User: The target is 14 kDa phosphohistidine phosphatase: MAVADLALIPDVDIDSDGVFKYVLIRVHSAPRSGAPAAESKEIVRGYKWAEYHADIYDKVSGDMQKQGCDCECLGGGRISHQSQDKKIHVYGYSMAYGPAQHAISTEKIKAKYPDYEVTWANDGY

The starting antibody Fv is: VH: QVQLVQSGAEVKKPGSSVKVSCKASGGFSRYTIVNWVRQAPGQGLEWMGGIFPAFDHTNYAQKFQGRVTITADKSTSTAYMELSSLRSEDTAVYYCARQEEPGYHNPEREVVWGQGTTVTVSS VL: QSVLTQPPSASGTPGQRVTISCSGSSSNIGSMPVNWYQQLPGTAPKLLIYDNNKRPSGVPDRFSGSKSGTSASLAISGLQSEDEADYYCAALDYSINDWVFGGGIKLTVL

Co-folded model of the target and the binder:
């Protein structure tokens, strides 16, 4: 019986350098045996290979479904990751999914990169 | 050149529903987004919601949540907007608007509008 | 009752520069990109400006957009008779996740 353990899913997986699209995703675990409400958490995913926000969500939600999780896209934007300067900026929006709550994304990124300056804005594309 | 052709004008009674269609002559791409905007007589524009057909993702304006259903048929490249529990203030011209989510290789921002569909709600 | 506030009308003469204003809040114009739409009489709207100040292909460079704080502006230089239209500002409001519009401003070219 497949049971999703959300702790095994990284909160943040983003490429190390450049400007790329990202999405904020809510991942829901499945109930074990018809038990009470499933757990959920938000995850940040951003990749240079993705030309469109939907490509990221399609890939990640497919991977999560294989692990027994359901997903919903909470919006998107872009990430500027400058590893040499230890700076990450989260901004913009997805035309299809809307803007992510960048404050949530930023707090998760700060936890993975505690020595970075991590900032956000809604403006830009 | 892509064109959007909407279904014809409708006269409806209060409490009924209306379903307006919007066909894209050039078809939908994987990244096509269709939005619905209405305009009551003598009034401004009002966003109702939109759909990303390839991923069956919809967004609804808070005002219309629960009354509006937006769908698409990818095989006919047609989007639909259905508004239920009609009342006189729903009398308006309903527009569909198509755009492409921009990518790195297609950064152009283009929006194409349908001709509008007049819906009149009267007893 | 539009979420964004625009004056109801403006006017100018051919060749003049006119500026059309749009006022919002921190949850929309203050934090989100602004679009402008032109609606000629009896027609569907047309995207005129996106992302505050960018023009789609086919829009003349005499149209320009800007924003400051919670206000946005559309400037039309070299005003022409065909610019007589209604103009709407729009932005996403992240507090309600809705696109919101101004009430529209009727521009008359005298």
């Amino acid at each position: 019986m497949a049971v999703a353990d959300l702790a095994l899913i990284p909160d943040v997986d983003i490429d190390s350098d450049g400007v790329f699209k990202y999405v904020l995703i809510r991942v829901h675990s499945a109930p074990r045996s018809g038990a009470p409400a499933a757990e959920s958490k938000e995850i940040v995913r951003g990749y240079k290979w993705a030309e469109y926000h939907a490509d990221i969500y399609d890939k990640v939600s497919g991977d999560m479904q294989k692990q027994g999780c359901d997903c919903e896209c909470l919006g998107g934007g872009r990430i500027s990751h400058q590893s040499q300067d230890k700076k990450i900026h989260v901004y913009g929006y997805s035309m299809a999914y809307g803007p992510a709550q960048h404050a949530i994304s930023t707090e998760k990124i700060k936890a993975k990169y505690p020595d970075y300056e991590v900032t956000w804005a809604n403006d830009g594309y | 050149q892509v064109q959007l052709v909407q279904s014809g004008a409708e006269v409806k009674k209060p409490g009924s529903s209306v379903k307006v269609s919007c066909k894209a002559s050039g078809g939908f791409s994987r990244y096509t987004i269709v939005n619905w905007v209405r305009q009551a007589p003598g009034q401004g524009l009002e966003w109702m919601g939109g759909i990303f057909p390839a991923f069956d993702h919809t967004n609804y304006a808070q005002k219309f949540q629960g009354r509006v259903t937006i769908t698409a048929d990818k095989s006919t490249s047609t989007a639909y907007m259905e508004l239920s529990s009609l009342r006189s203030e729903d009398t308006a011209v309903y527009y569909c608007a198509r755009q492409e989510e921009p990518g790195y290789h297609n950064p152009e921002r283009e929006v194409v509008w349908g001709q509008g569909t007049t819906v009149t709600v009267s007893s | 009752q539009s979420v964004l506030t625009q004056p109801p009308s403006a006017s100018g003469t051919p060749g003049q520069r006119v500026t059309i204003s749009c006022s919002g809040s921190s949850s929309n114009i203050g934090s989100m990109p602004v679009n402008w739409y032109q609606q000629l009489p009896g027609t569907a709207p047309k995207l005129l400006i996106y992302d505050n100040n960018k023009r789609p292909s086919g829009v003349p460079d005499r149209f320009s957009g800007s924003k400051s704080g919670t206000s946005a502006s559309l400037a039309i230089s070299g005003l022409q008779s065909e610019d007589e239209a209604d103009y709407y500002c729009a932005a996403l409001d992240y507090s309600i996740n809705d696109w919101v519009f101004g009430g529209g401003i009727k521009l008359t070219v005298l």

Model: All structures and binding outcomes here are computed predictions, and none has been measured.

User: Numbering runs sequentially along each chain, with H: and L: marking the binder's heavy and light chains and target residues unprefixed. Rate H:Tyr104Gln with H:Arg109Pro as positive, negative or null for affinity.

Model: Negative, by prediction, so the starting design remains the template, the best design so far. H:Gln104 keeps the tyrosine's contact with Glu51 and adds Lys21 and Ala50, while H:Pro109 still meets Met95. However, hydrogen bonds from other residues to His53, Glu51 and Tyr93 disappear, which may outweigh the gains.

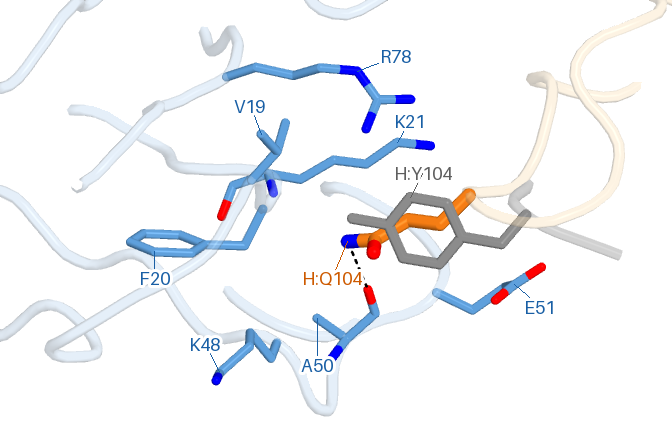
H:Tyr104Gln near Lys21, Ala50 and Glu51, with the old side chain gray, the new one orange and target residues blue. Throughout, dashed lines are the polar contacts of just the one model drawn; a bond that most other predictions lack is treated as absent in the text.

User: Suppose someone swaps in H:Gly103Ala. Is that an upgrade?

Model: No, a predicted wash, and the template stays. Glycine only grazes the target, whereas alanine's methyl rests on Tyr52, and neighbouring H:Tyr104 gains Val19 and Lys21. These extra contacts bring no clear benefit.

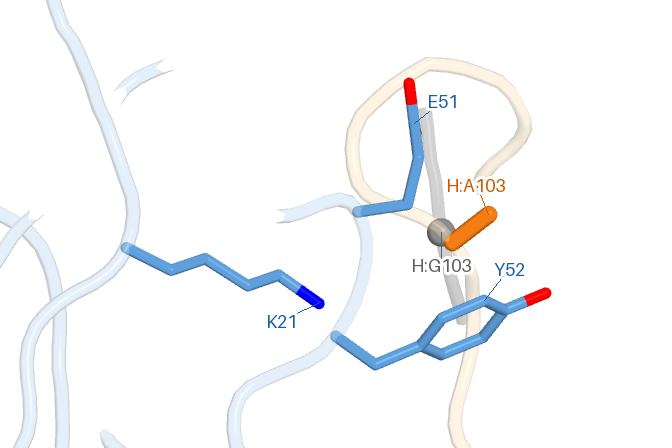
H:Gly103Ala beside Lys21, Glu51 and Tyr52.

User: Would a variant with H:Pro102Asp, H:Gly103Glu and L:Pro33Thr be preferred over the template?

Model: No, the template is expected to bind far better. Its H:Pro102 sits against Met95 and Tyr125, and its L:Pro33 against Tyr93, but the variant cannot be placed reliably. New carboxylates near Glu51 may be repelled, and removing prolines may loosen the loops.

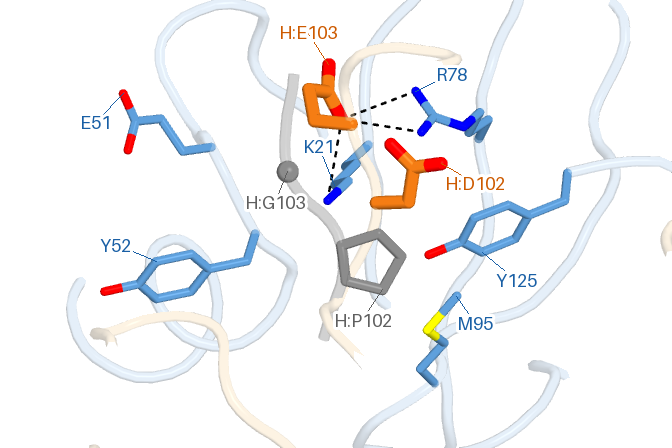
H:Pro102Asp and H:Gly103Glu, with Lys21, Glu51, Met95 and Tyr125.

User: Does a variant with H:Ile33Asp, H:Gln99Trp and L:Tyr94His bind less or more avidly?

Model: Far less avidly in the model, with no dependable binding geometry. In the template, H:Ile33 and H:Gln99 both lie against Met95, while L:Tyr94 only brushes Asn122. A charge and a bulky ring plausibly suit that methionine's surroundings poorly.

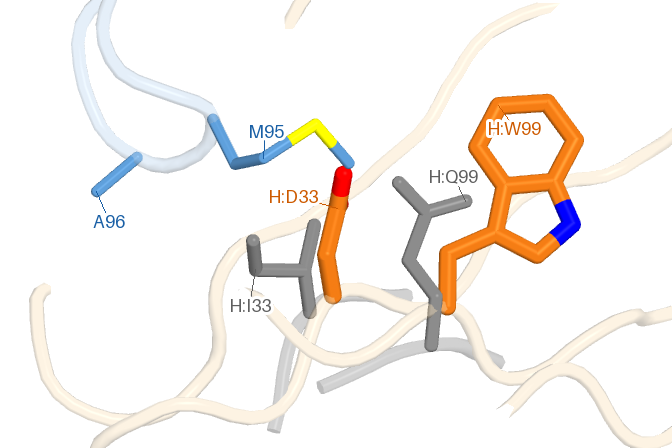
H:Ile33Asp and H:Gln99Trp, with Met95 and Ala96.

User: Does H:Pro102Met lose or gain affinity?

Model: Neither, as predicted, so proline stays. Methionine keeps the packing against Met95 and Tyr125 and the backbone hydrogen bond to Lys21, suggesting that another nonpolar side chain can do this job in CDR-H3.

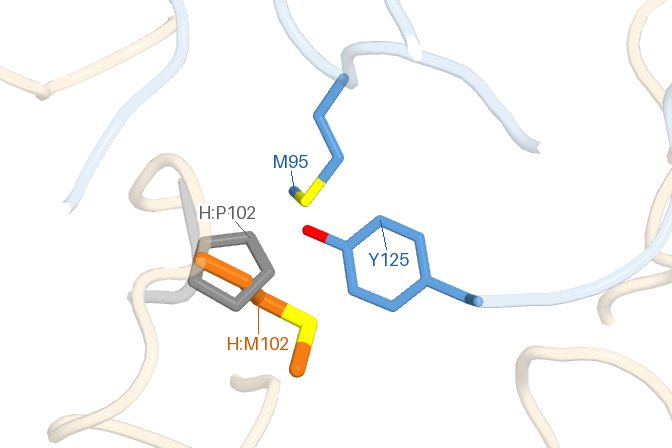
H:Pro102Met beside Met95 and Tyr125.

User: What verdict would you give H:His57Tyr with H:Gly103Ser?

Model: Unfavourable; predicted binding goes down. H:Tyr57 adds Ala96 to the histidine's Tyr97 contact, and H:Ser103 forms a new hydrogen bond to Glu51. But H:Tyr104 loses its hold on Glu51, so the serine may be competing with its neighbour.

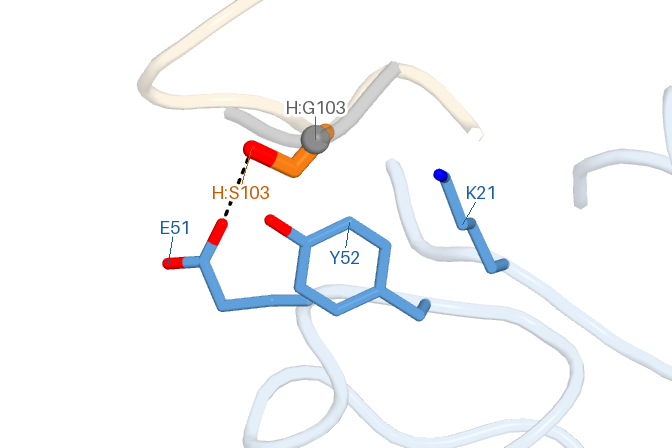
H:Gly103Ser beside Lys21, Glu51 and Tyr52.

User: Rate L:Pro33Tyr as positive, negative or null.

Model: Null, by prediction, and it is not kept. This CDR-L1 position moves from Tyr93 to Gly124 and Tyr125, and L:Asp51 loses its hydrogen bond to Tyr93. It looks like an even trade.

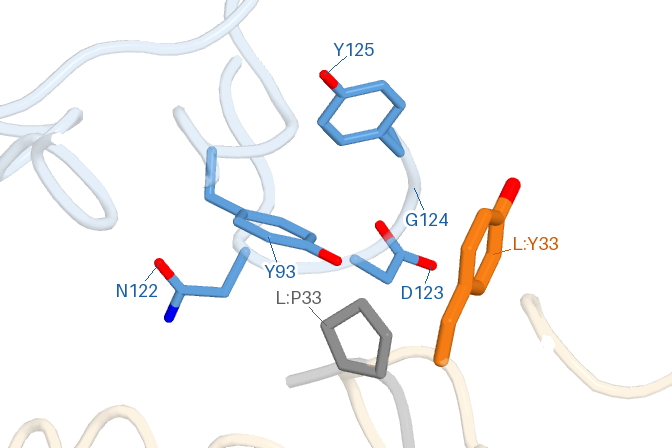
L:Pro33Tyr among Tyr93, Gly124 and Tyr125.

User: Suppose L:Asp51Glu goes in. Is that an upgrade?

Model: Yes, a predicted upgrade, and it becomes the template. The longer CDR-L2 side chain gives up the Tyr93 hydrogen bond and merely skims Tyr125. L:Pro33 gains packing with Gly124 and L:Leu92 with Tyr93, while a hydrogen bond and a salt bridge to Asp123 vanish. The light chain may settle differently, but the contacts do not clearly explain the gain.

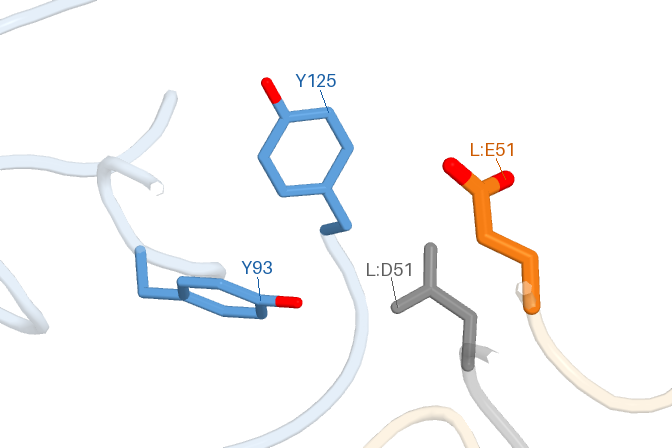
L:Asp51Glu near Tyr93 and Tyr125.

User: Would H:Phe55Leu be preferred over this template?

Model: No, the template is modelled to bind far better. The CDR-H2 phenylalanine lies against Ala54 and Asp58 on a target helix, whereas leucine meets Tyr57 instead. That contact apparently does not make up for the lost packing.

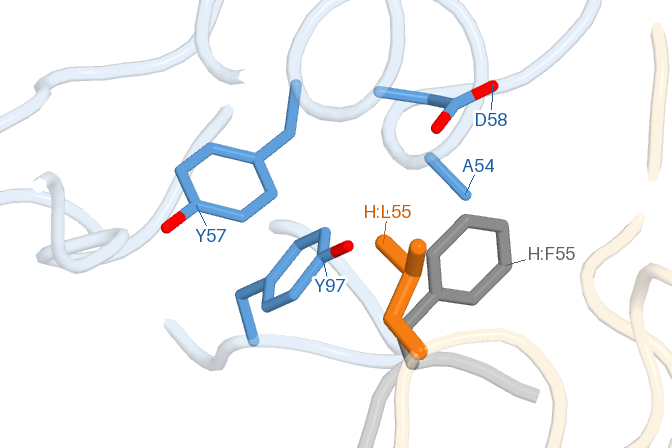
H:Phe55Leu near Ala54, Tyr57 and Asp58.

User: Does H:Glu101Arg with L:Leu92Met bind less or more avidly?

Model: Far less avidly, as computed, and no trustworthy arrangement emerges. The template's H:Glu101 touches Tyr52 and hydrogen-bonds to the His53 backbone, while L:Leu92 contacts Tyr93 and Pro99. Charge reversal is the likelier culprit, although it is not tested alone.

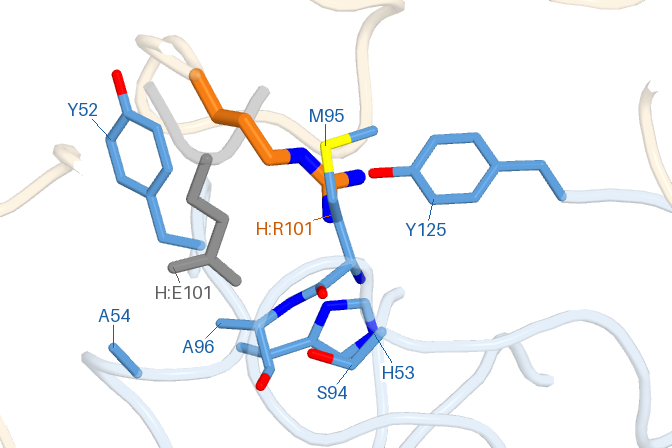
H:Glu101Arg laid onto the template's pose, near Tyr52, His53 and Met95.

User: Does H:Phe52Leu with H:Tyr104Leu lose or gain affinity?

Model: It gains predicted affinity, and both replacements enter the template. H:Leu52 keeps Ala96 and Tyr97 but releases Ala54. Where tyrosine meets only Glu51, H:Leu104 also reaches Phe20, Lys21 and Arg78, its backbone bonding to Glu51 and Arg78. H:Glu101 gains a salt bridge to Lys21 and a bond to the Ala54 backbone, suggesting that CDR-H3 seats more closely.

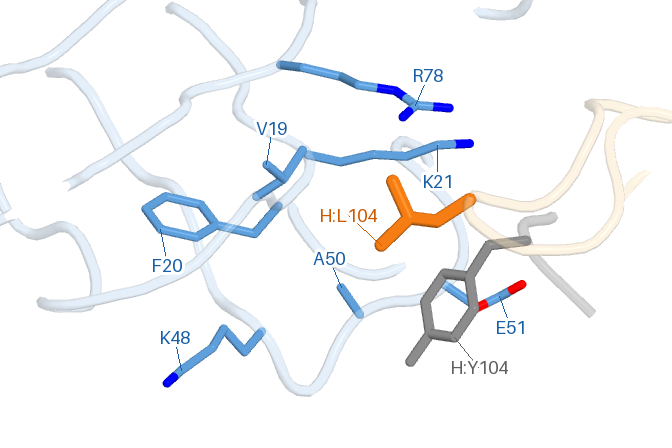
H:Tyr104Leu among Phe20, Lys21, Glu51 and Arg78.

User: What is the verdict on H:Leu52Phe, H:Asn106Asp and L:Pro56Ser together?

Model: Unfavourable; modelled binding falls. H:Phe52 regains Ala54, while H:Glu101 loses its links to Ala54 and Lys21. The ring may hinder that glutamate, or H:Asp106 may be repelled by nearby Glu51. L:Ser56, like the proline, makes no lasting target contact.

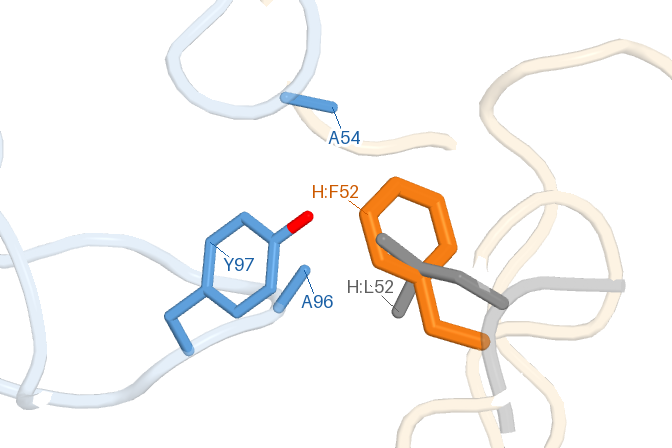
H:Leu52Phe beside Ala54, Ala96 and Tyr97.

User: Rate H:Tyr31Gln with H:Ile33Leu for affinity.

Model: Negative, by prediction. In CDR-H1, H:Gln31 keeps Tyr52 but loses the tyrosine's packing and hydrogen bond with Asp55. H:Leu33 preserves the Met95 and Ala96 contacts, so the glutamine looks more suspect, though H:Glu101 also loses some grip on the helix.

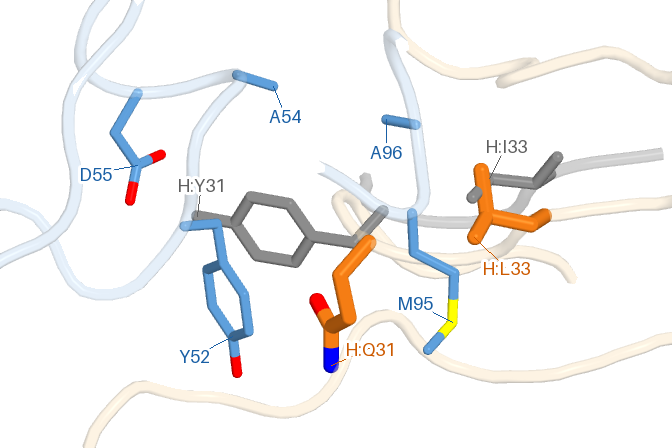
H:Tyr31Gln and H:Ile33Leu, with Tyr52, Asp55, Met95 and Ala96.

User: Suppose H:Glu101Gln, H:Arg109Phe and L:Tyr94Ile go in. Is that an upgrade?

Model: No, a large predicted downgrade. H:Gln101 touches Tyr52 and Met95 but lacks the Lys21 salt bridge and the hydrogen bonds to His53 and Ala54. H:Phe109 retains Met95, while L:Ile94 draws back from Pro99 and Asn122. The missing carboxylate probably matters most.

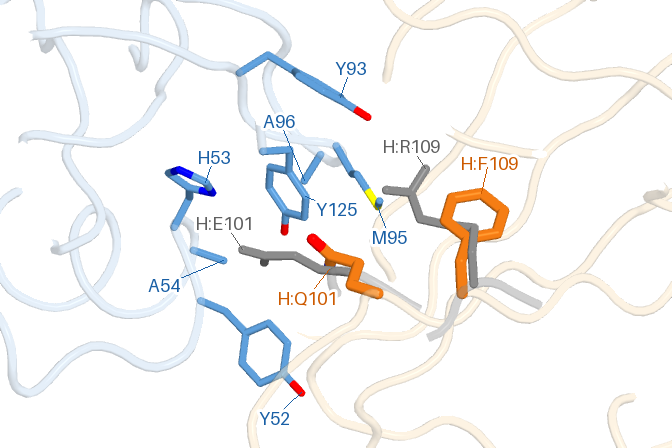
H:Glu101Gln and H:Arg109Phe, with Tyr52, His53, Ala54 and Met95.

User: Would a variant with H:Phe55Asp, H:Leu104Phe and H:Arg109Ile be preferred?

Model: Yes, it is expected to bind better and becomes the template. H:Phe104 extends leucine's packing to Val19, and H:Ile109 keeps Met95 with a nonpolar side chain. H:Asp55 trades helix packing for a hydrogen bond to Tyr97, despite sitting near the like-charged Asp58. H:Arg30 also bonds to Tyr97, giving up its salt bridge to the target's Asp55. No single replacement can be credited.

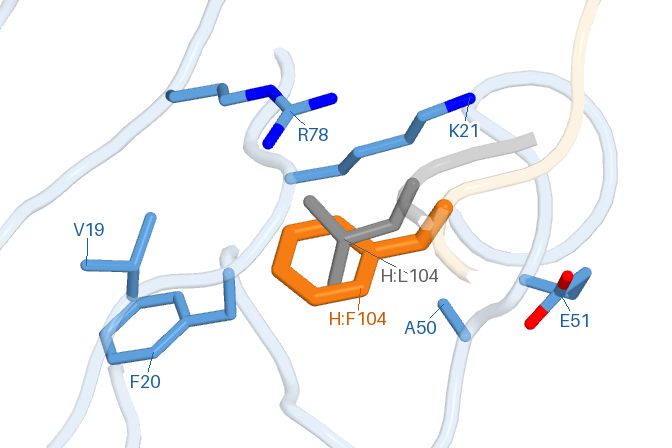
H:Leu104Phe among Val19, Phe20, Lys21, Glu51 and Arg78.

User: Does a variant with H:His57Trp, L:Ser31Asn and L:Asn97Val bind less or more avidly?

Model: Less avidly, in the model. H:Trp57 still lies against Tyr97, but its hydrogen bond moves from that residue's backbone to the backbone of Cys73. L:Asn31 loses a backbone bond to Gly124, and L:Val97 stays peripheral. Lost bonds from H:Arg30 to Tyr97 and H:Asn106 to Glu51 may add to the cost.

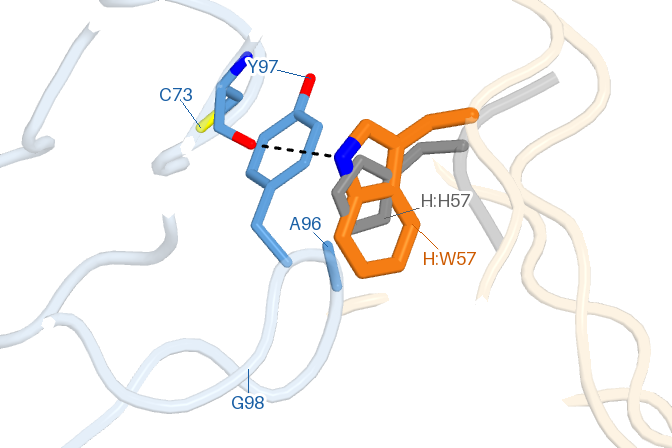
H:His57Trp near Cys73 and Tyr97.

User: Does H:Arg30Lys with H:Glu101Leu lose or gain affinity?

Model: It loses a great deal of predicted affinity. H:Lys30 keeps the Asp58 salt bridge and exchanges Tyr97 for Asp55. H:Leu101 rests on Tyr52 and Met95 but cannot reproduce glutamate's polar bonds, which again points to the carboxylate.

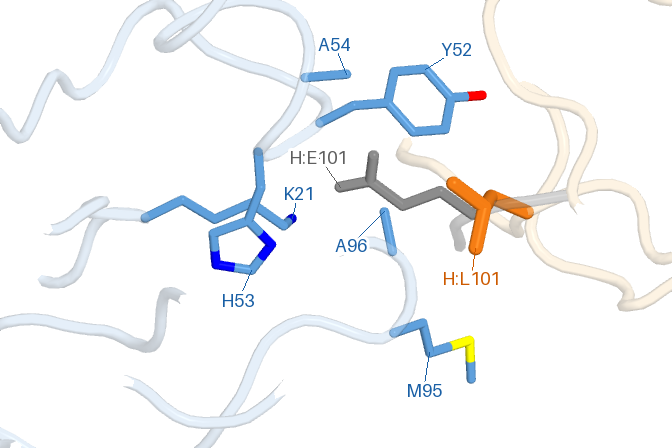
H:Glu101Leu near Lys21, Tyr52, His53 and Met95.

User: Which design is best overall?

Model: The one carrying H:Phe52Leu, H:Phe55Asp, H:Tyr104Phe, H:Arg109Ile and L:Asp51Glu, predicted to bind far better than the start: VH: QVQLVQSGAEVKKPGSSVKVSCKASGGFSRYTIVNWVRQAPGQGLEWMGGILPADDHTNYAQKFQGRVTITADKSTSTAYMELSSLRSEDTAVYYCARQEEPGFHNPEIEVVWGQGTTVTVSS VL: QSVLTQPPSASGTPGQRVTISCSGSSSNIGSMPVNWYQQLPGTAPKLLIYENNKRPSGVPDRFSGSKSGTSASLAISGLQSEDEADYYCAALDYSINDWVFGGGIKLTVL

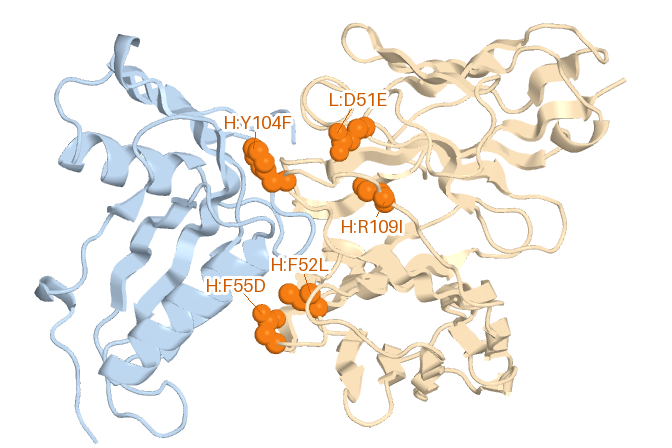
The final complex, with the target pale blue, the binder pale orange and side chains that differ from the start as orange spheres.

User: What does this target want from a binder?

Model: The predictions favour a CDR-H3 with H:Glu101 joining Lys21, His53 and Ala54, and a hydrophobic leucine or phenylalanine at H:104 against Phe20, Lys21 and Arg78, while the loop's backbone bonds to Glu51. Around Met95, they favour the uncharged set of H:Ile33, H:Gln99, H:Pro102 and H:Ile109, with methionine tolerated at H:102.

H:Arg30 and H:Tyr31 supply a positive charge and a hydrogen-bonding ring for the acidic helix, while H:Leu52, H:Asp55 and H:His57 engage Tyr97. The light chain covers Tyr93 and the target's C-terminal loop, with glutamate preferred to aspartate at L:51.

The predictions argue against leucine at H:55 and, from combined replacements only, against replacing H:Glu101, putting acids at H:102 and H:103, or pairing aspartate at H:33 with tryptophan at H:99. Added contacts alone do not ensure better predicted binding, especially when existing hydrogen bonds are lost in exchange.